# Nanobody variants against a bacterial DUF615 domain-containing protein

Target, a bacterial DUF615 domain-containing protein: MQEDEFNDDLEDGYDPEAPLPPSKSQRKREATALQDLGEQLVELTRAQLNRVPLPEDLLAAVQAAQAISQRGGRKRQLQYIGKLMRRIDDPEAIRTALSTVLSGRRA

Starting nanobody, numbered sequentially along the chain: QWQLVESGGGLVQAGGSLRLSCTASGFTLAKAVGGWYRQTAGNEREWVAFINFDDPTIYADSVKGRFTISRDNAKNTVYLQMNSLKPEDTAVYYCAAFVTGLPSDSWGQGTPVTVSS

Here is the predicted structure of the unmutated complex.
């Protein structure tokens, strides 16, 4: 049985212990999930939204989206929110807080 | 106490330009989504433009390419540059802000704009 050697030496910093980068399909699923999470935030009441620990820029963007009745403008603001969601280090913290808020628990 | 004050409205001929200003006191616009709405008599307020926290801008389709929203954080002010004005742009223009700790309906008093043919 022969071991295959690496055929590509793309960069000096290659680390075989690093996780494999996500596929195109996986990145699309993750971006869609983050977009959906941002859309759920926009559907909250003001009181519910204030209980989710959001960065200031994300909170303001969500509140602005809630204030757009025009479908086209709201969609464009939701796209911006999706971009902000992709910059969050731990979107699961937001998802957990959202689940708590929707269950009706008080902080 | 927080406040938003609009200025710069007036009477202008079609094809002309106006620059609206909205100055905040009691809070910082630099940490807010700033925006403009307009209202004609007997109608609901219509969204015009927002400028987001890191300065992405979005516009209603009816004003794209003619209106530009901008911000001067040193003056705590949001601007709406309105070019190629049409009679359909006649309305009272309201400034809005969205920031942590303020009501979602934070509005100024409005500044009337009349575009004559």
């Amino acid at each position: 049985m022969q071991e295959d050697e690496f055929n590509d030496d793309l960069e000096d910093g290659y680390d075989p212990e690093a996780p494999l980068p996500p596929s195109k399909s996986q990145r699309k699923r993750e971006a869609t999930a983050l977009q959906d999470l941002g859309e759920q935030l926009v559907e909250l009441t003001r009181a519910q939204l204030n209980r989710v620990p959001l960065p200031e820029d994300l909170l303001a963007a969500v509140q602005a989206a809630q204030a757009i009745s025009q479908r086209g403008g709201r969609k464009r603001q939701l796209q911006y929110i999706g971009k902000l969601m992709r910059r969050i280090d731990d979107p699961e913290a937001i998802r957990t807080a959202l689940s708590t808020v929707l269950s009706g628990r008080r902080a | 106490q927080w406040q938003l004050v609009e200025s710069g409205g007036g009477l202008v001929q079609a094809g002309g330009s106006l620059r609206l200003s909205c100055t905040a006191s009691g809070f910082t616009l630099a940490k807010a989504v700033g925006g403009w709405y307009r209202q004609t008599a007997g109608n609901e307020r219509e969204w015009v433009a927002f400028i987001n926290f890191d300065d992405p801008t979005i516009y209603a389709d009816s004003v794209k390419g003619r209106f530009t929203i901008s911000r001067d954080n040193a003056k705590n002010t949001v601007y709406l540059q309105m070019n190629s004005l049409k009679p359909e742009d006649t309305a009272v223009y309201y400034c809005a802000a969205f920031v942590t700790g303020l009501p979602s309906d934070s509005w100024g008093q409005g500044t009337p704009v009349t575009v004559s043919s």

Nothing was measured in an assay; all structures and all effects on binding were a model's predictions.

## Variant 1: F98->Q and L102->E

Together, F98->Q and L102->E in CDR3 were predicted to be severely damaging. In the starting binder, F98 lay against target Q63, A64 and A67, while binder L102 had no consistent partner. The variant could not be placed reliably on the target. Trading an aromatic ring for a polar amide over alanine methyl groups was a plausible cause, although the paired mutations could not be judged separately.

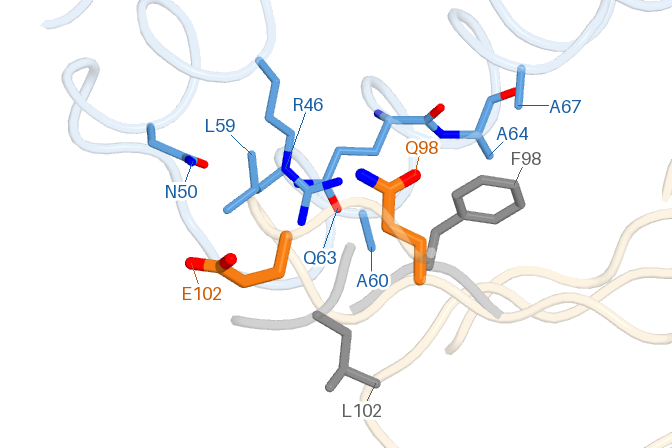
F98->Q and L102->E laid onto the earlier pose near target R46, Q63, A64 and A67, with old side chains gray, new ones orange and target residues blue. The close-ups each come from a single predicted structure, whose polar contacts are dashed; a bond that most other predictions lack is treated as absent in the text.

## Variant 2: K31->I

With K31->I in CDR1, the nanobody was predicted to bind far more weakly. The lysine had only grazed target E56 and A60, yet the isoleucine variant had no dependable binding mode. A lost attraction to acidic target E56 may have contributed, but such slight contacts did not explain so large an effect.

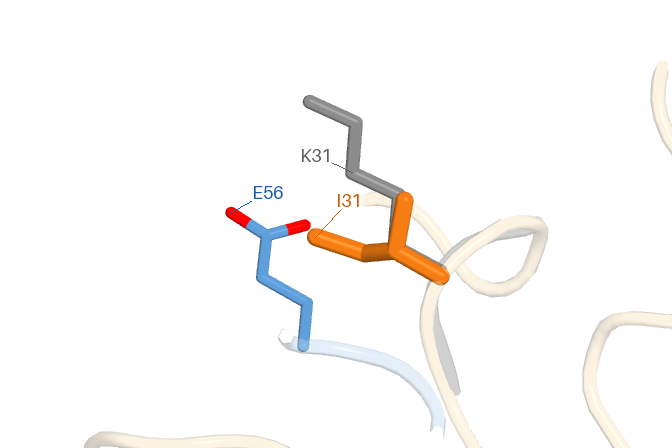
K31->I laid onto the earlier pose beside target E56.

## Variant 3: T100->P

The CDR3 mutation T100->P was predicted to be advantageous, and this variant became the incumbent. Threonine had rested against target L59; proline kept that contact and also reached target E56. Elsewhere, binder I58 gained contact with target R76. Proline restricts the backbone and offers a compact nonpolar ring, so it may have held the loop in a shape that suited the target helix.

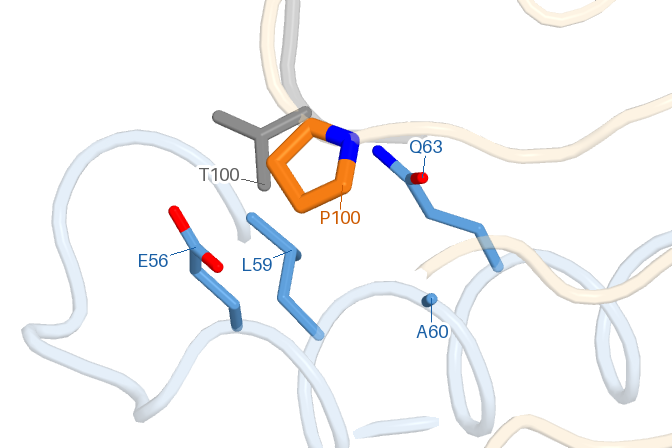
T100->P with target E56, L59, A60 and Q63.

## Variant 4: N52->E

The predicted effect of N52->E in CDR2 was strongly negative. In the incumbent, the asparagine formed a hydrogen bond with target Q77 and leaned on target Y80. With glutamate, no credible complex emerged. Glutamate is longer, carries a charge and lacks asparagine's side-chain hydrogen-bond donor, any of which could have spoiled a close polar fit.

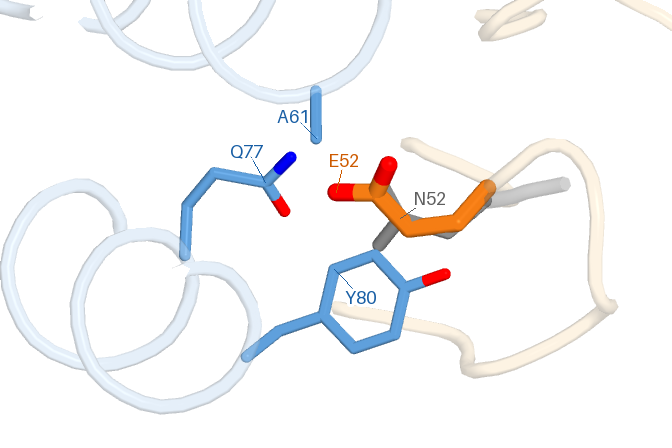
N52->E superimposed on the earlier pose with target A61, Q77 and Y80.

## Variant 5: N52->D and D54->E

Combining N52->D with D54->E in CDR2 was expected to hurt badly. Binder N52 had engaged target Q77 and Y80, while binder D54 contacted the same tyrosine and formed a salt bridge with target R87. The variant's placement was uncertain. Aspartate kept the size of N52 but replaced its amide with a charge, and glutamate lengthened the salt-bridging side chain. Either change could have been responsible.

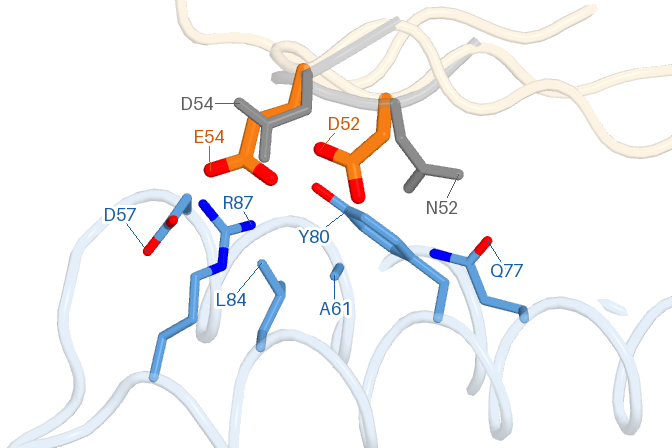
N52->D and D54->E on the earlier pose near target D57, Q77, Y80 and R87.

## Variant 6: F50->S and N52->D

The variant carrying F50->S and N52->D was far inferior by the score. Binder F50, in CDR2, had covered target A64 and I68, a nonpolar patch that a small, polar serine would probably leave unfilled. The amide that bonded to target Q77 was removed as well, and no trustworthy arrangement of the chains remained. Every variant with an acid at binder position 52 had fared poorly, though aspartate was not tested alone.

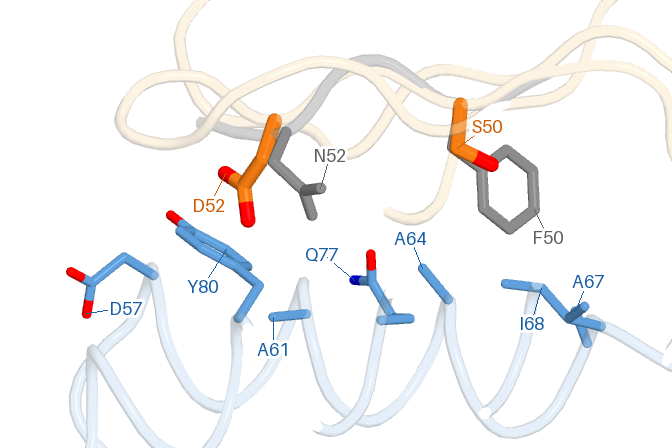
F50->S and N52->D laid onto the earlier pose with target A64, I68, Q77 and Y80.

## Variant 7: S104->R

In CDR3, S104->R was predicted to be tolerated, with no clear change, and it was not carried forward. Serine had formed a hydrogen bond with target R46. Arginine instead lay against that residue, bringing like charges close together. The added surface contact may have offset the repulsion and the lost bond.

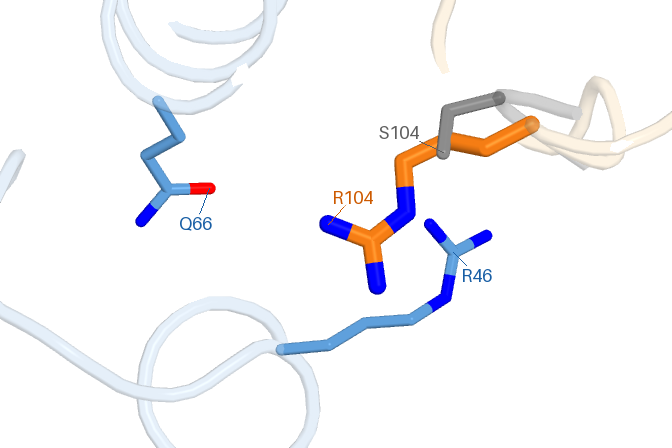
S104->R with target R46 and Q66.

## Variant 8: F50->S and P100->V

Much weaker binding was predicted for F50->S together with P100->V. The pair removed both the aromatic ring over target A64 and I68 and the proline against target E56 and L59, leaving the binder without a well-defined position. Neither mutation was isolated. Still, both variants containing F50->S had done badly, consistent with a need for nonpolar bulk there.

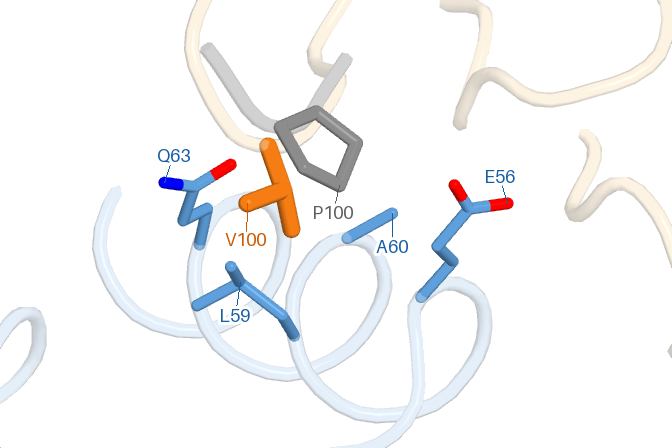
P100->V superimposed on the earlier pose near target E56, L59, A60 and Q63.

## Variant 9: I58->T

The single CDR2 mutation I58->T was predicted to be highly damaging. Isoleucine had spanned target R76 and Q77, whereas threonine reached only R76. Both side chains branch at the beta carbon, but threonine is shorter and more polar. The extra hydrocarbon probably mattered for covering the aliphatic stems of these long target residues.

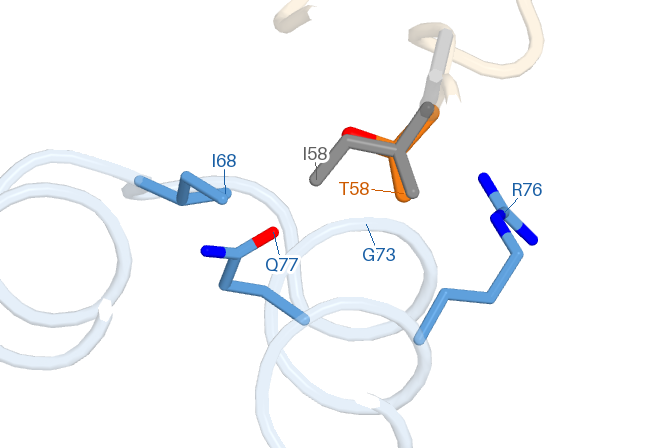
I58->T with target I68, G73, R76 and Q77.

## Variant 10: F98->L

F98->L in CDR3 was expected to hurt. Phenylalanine had covered target Q63, A64 and A67; leucine settled against target A60 and A64, and the binder shifted. Binder Y37 lost its hydrogen bond to the backbone of target A67. Target R76 lost both its hydrogen bond to the backbone of binder Y59 and its salt bridge with binder D61. Hydrophobicity alone appeared insufficient, and the broad ring may have set the alignment on which distant contacts depended.

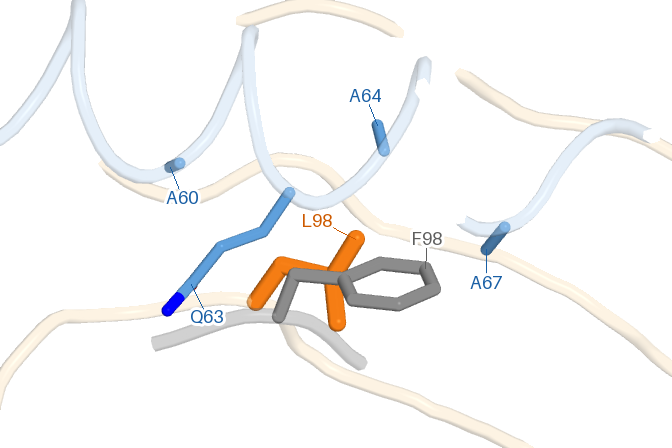
F98->L with target A60, Q63, A64 and A67.

## Variant 11: V33->Y

For V33->Y in CDR1, the predicted effect was large and negative. Valine had fitted against target A60 and A64, whose small side chains let the binder approach the helix closely. The tyrosine variant yielded no convincing complex, possibly because its ring was too large for that space.

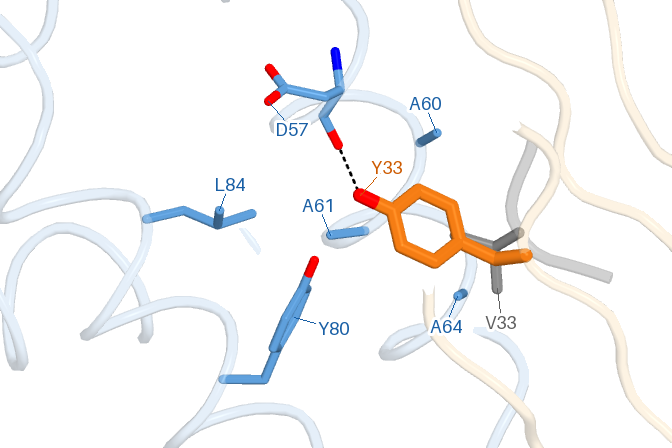
V33->Y among target D57, A60, A61, A64, Y80 and L84.

## Variant 12: V33->N

By the score, V33->N was greatly inferior to the incumbent. Where valine had sat against target A60 and A64, asparagine only brushed target A60 and A61. Binder Y37 gained packing against target A67, but binder P56 left target Y80, and binder Y59 and D61 lost their bonds to target R76. Taken with the tyrosine result, this suggested that the position needed a side chain both compact and nonpolar.

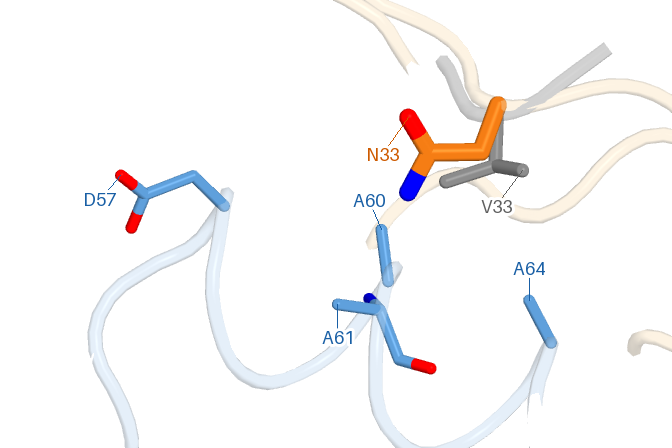
V33->N with target D57, A60, A61 and A64.

## Variant 13: V99->K

With V99->K in CDR3, the nanobody was predicted to bind more tightly, and the mutation joined T100->P in the incumbent. Valine had made marginal contact with target Q63, and lysine merely skimmed target A60 and Q63. These contacts did not explain the gain. Lysine may have suited a partly exposed position or complemented the acidic residues along that target helix, though no salt bridge to it appeared.

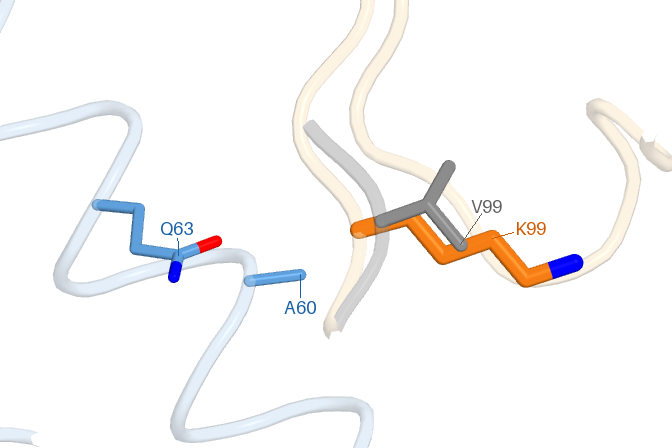
V99->K beside target A60 and Q63.

## Variant 14: L102->H

The predicted effect of L102->H in CDR3 was about neutral, so the incumbent stood. The leucine's backbone had formed a hydrogen bond with target R46, while histidine made no lasting contact with the target. Neither that bond nor the leucine side chain seemed to contribute much.

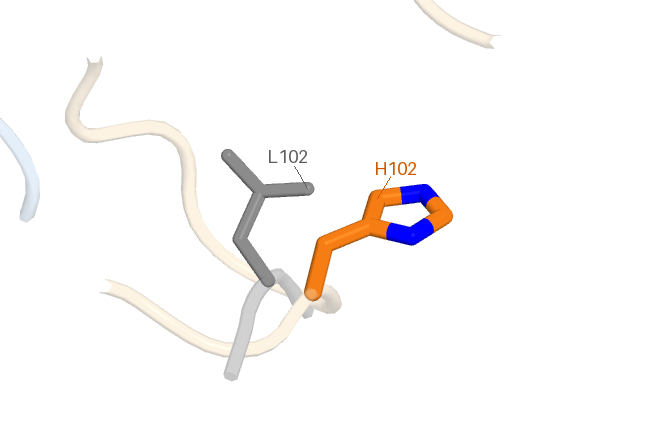
L102->H, with no target residue close enough to be drawn.

## Variant 15: P56->V and K99->N

Pairing P56->V in CDR2 with K99->N in CDR3 was predicted to be very damaging. Proline had lain against target Y80, and lysine had lightly touched target A60 and Q63. The variant found no reliable orientation. Proline rings often stack well on aromatic side chains, so valine may have fitted less well or loosened the loop. However, the recently favored lysine was also removed, and the effects could not be separated.

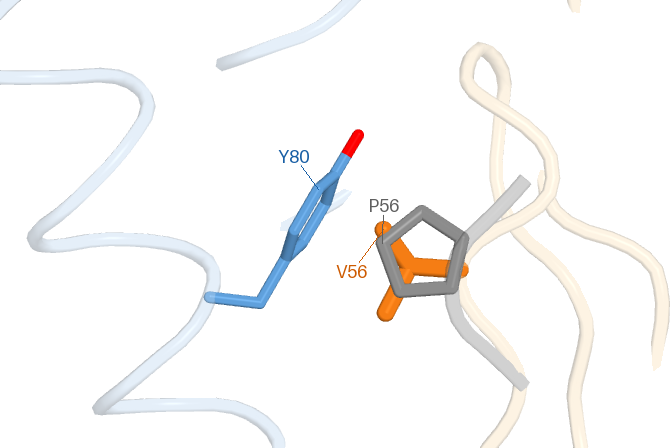
P56->V laid onto the earlier pose beside target Y80.

## Variant 16: F50->R and F98->L

F50->R with F98->L was expected to hurt severely. The binder's phenylalanines had both met target A64, with F50 extending to target I68 and F98 to target Q63 and A67. Without them, the binding geometry was unresolved. F98->L had already been unfavorable alone in an earlier incumbent, and a charged arginine over a nonpolar patch plausibly added to the cost.

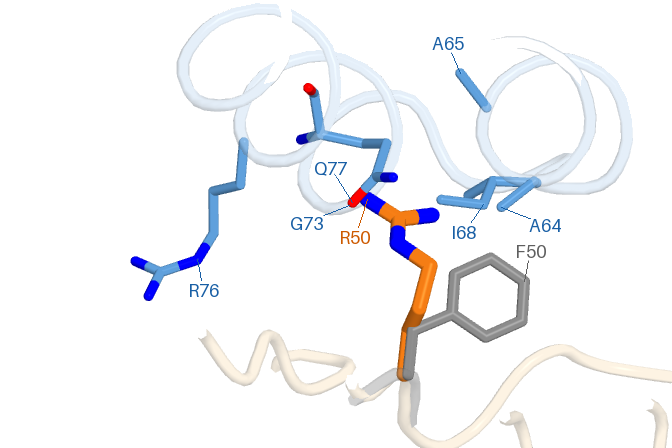
F50->R on the earlier pose near target A64, I68, R76 and Q77.

## Variant 17: T28->D and L102->E

The combination of T28->D in CDR1 and L102->E in CDR3 was superior by the score, and both mutations entered the incumbent. Binder position 28 had no regular target partner before or after. At binder position 102, the backbone hydrogen bond to target R46 gave way to glancing contacts with target R46, N50 and Q63. Elsewhere, binder F53 gained contact with target E56 and A60, and the backbone of binder K99 formed a hydrogen bond with target Q63.

The benefit may have come from this closer seating of the loops, but neither mutation could be credited alone. Since L102->E was accommodated here, F98->Q became the likelier source of the damage in variant 1.

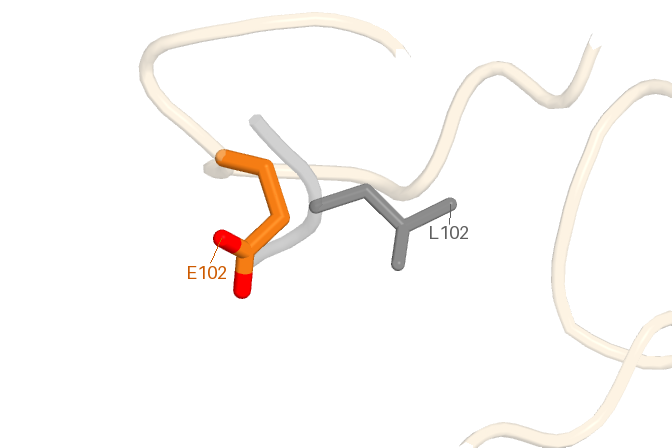
L102->E, with no target residue near enough to be shown.

## Variant 18: K99->N and P103->G

The nanobody with K99->N and P103->G was predicted to bind much more weakly. The lysine's backbone had bonded to target Q63, and the proline had made only faint contact with target R46. The variant could not be positioned with any certainty. Asparagine could in principle make the same backbone bond, so direct contacts explained little. The lost charge or a more flexible CDR3 may have been responsible.

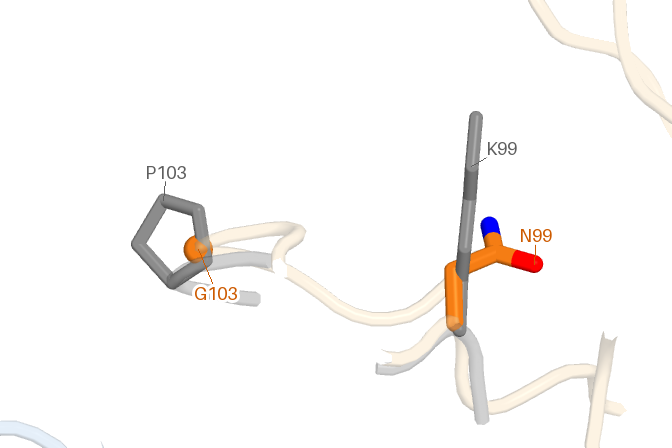
K99->N and P103->G laid onto the earlier pose, with no target residue close enough to be drawn.

## Final design: T28->D, V99->K, T100->P and L102->E

Variant 17 was the best design overall. It was far superior to the start by the score, and its interface was predicted with confidence.

Final sequence: QWQLVESGGGLVQAGGSLRLSCTASGFDLAKAVGGWYRQTAGNEREWVAFINFDDPTIYADSVKGRFTISRDNAKNTVYLQMNSLKPEDTAVYYCAAFKPGEPSDSWGQGTPVTVSS

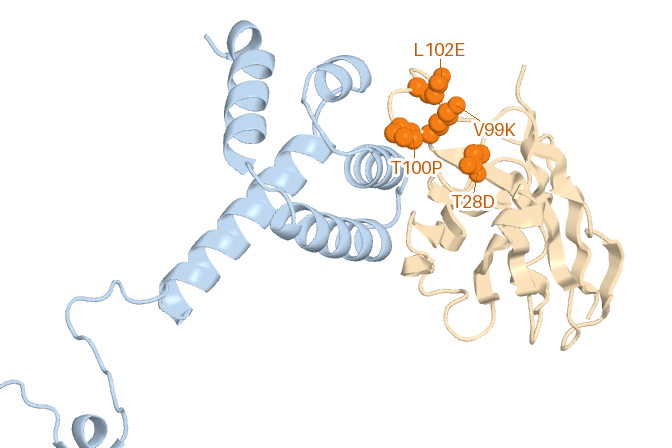
The whole final complex, with the target pale blue, the binder pale orange and the side chains that differ from the start as orange spheres.

## What the target wanted from a binder

The predictions favored a nonpolar core over target A60, A64, A67 and I68. On the binder, this meant a compact valine at 33, an aromatic ring at 98 and probably another at 50, although that position was changed only in paired mutations. Beside the core, they favored a neutral amide at binder 52 for target Q77 and Y80, and isoleucine at binder 58 against target Q77. Support for binder P56 against target Y80 was less direct.

Several unmutated binder residues completed the modelled interface. Y37 bonded to the backbone of target A67, W47 covered target I68, Q70 and G73, and F53 lay over target E56, D57 and A60. Binder Y59 and D61 held target R76, and binder D105 paired with target R46. Binder D54 ended up near the like charge of target D57, so its earlier salt bridge was not a constant feature.

In CDR3, the predictions favored proline at 100, against target E56, L59 and A60, and lysine at 99, whose backbone joined that of binder G101 in bonding to target Q63. Binder positions 102 and 104 were more permissive, and acids at 28 and 102 were favored as a pair.

The changes to avoid in the binder were bulk or polarity at 33, an acid at 52, a shorter polar residue at 58 and loss of either core phenylalanine. Light contact did not make a position safe to change: K31->I carried a large predicted cost even though the lysine hardly met the target.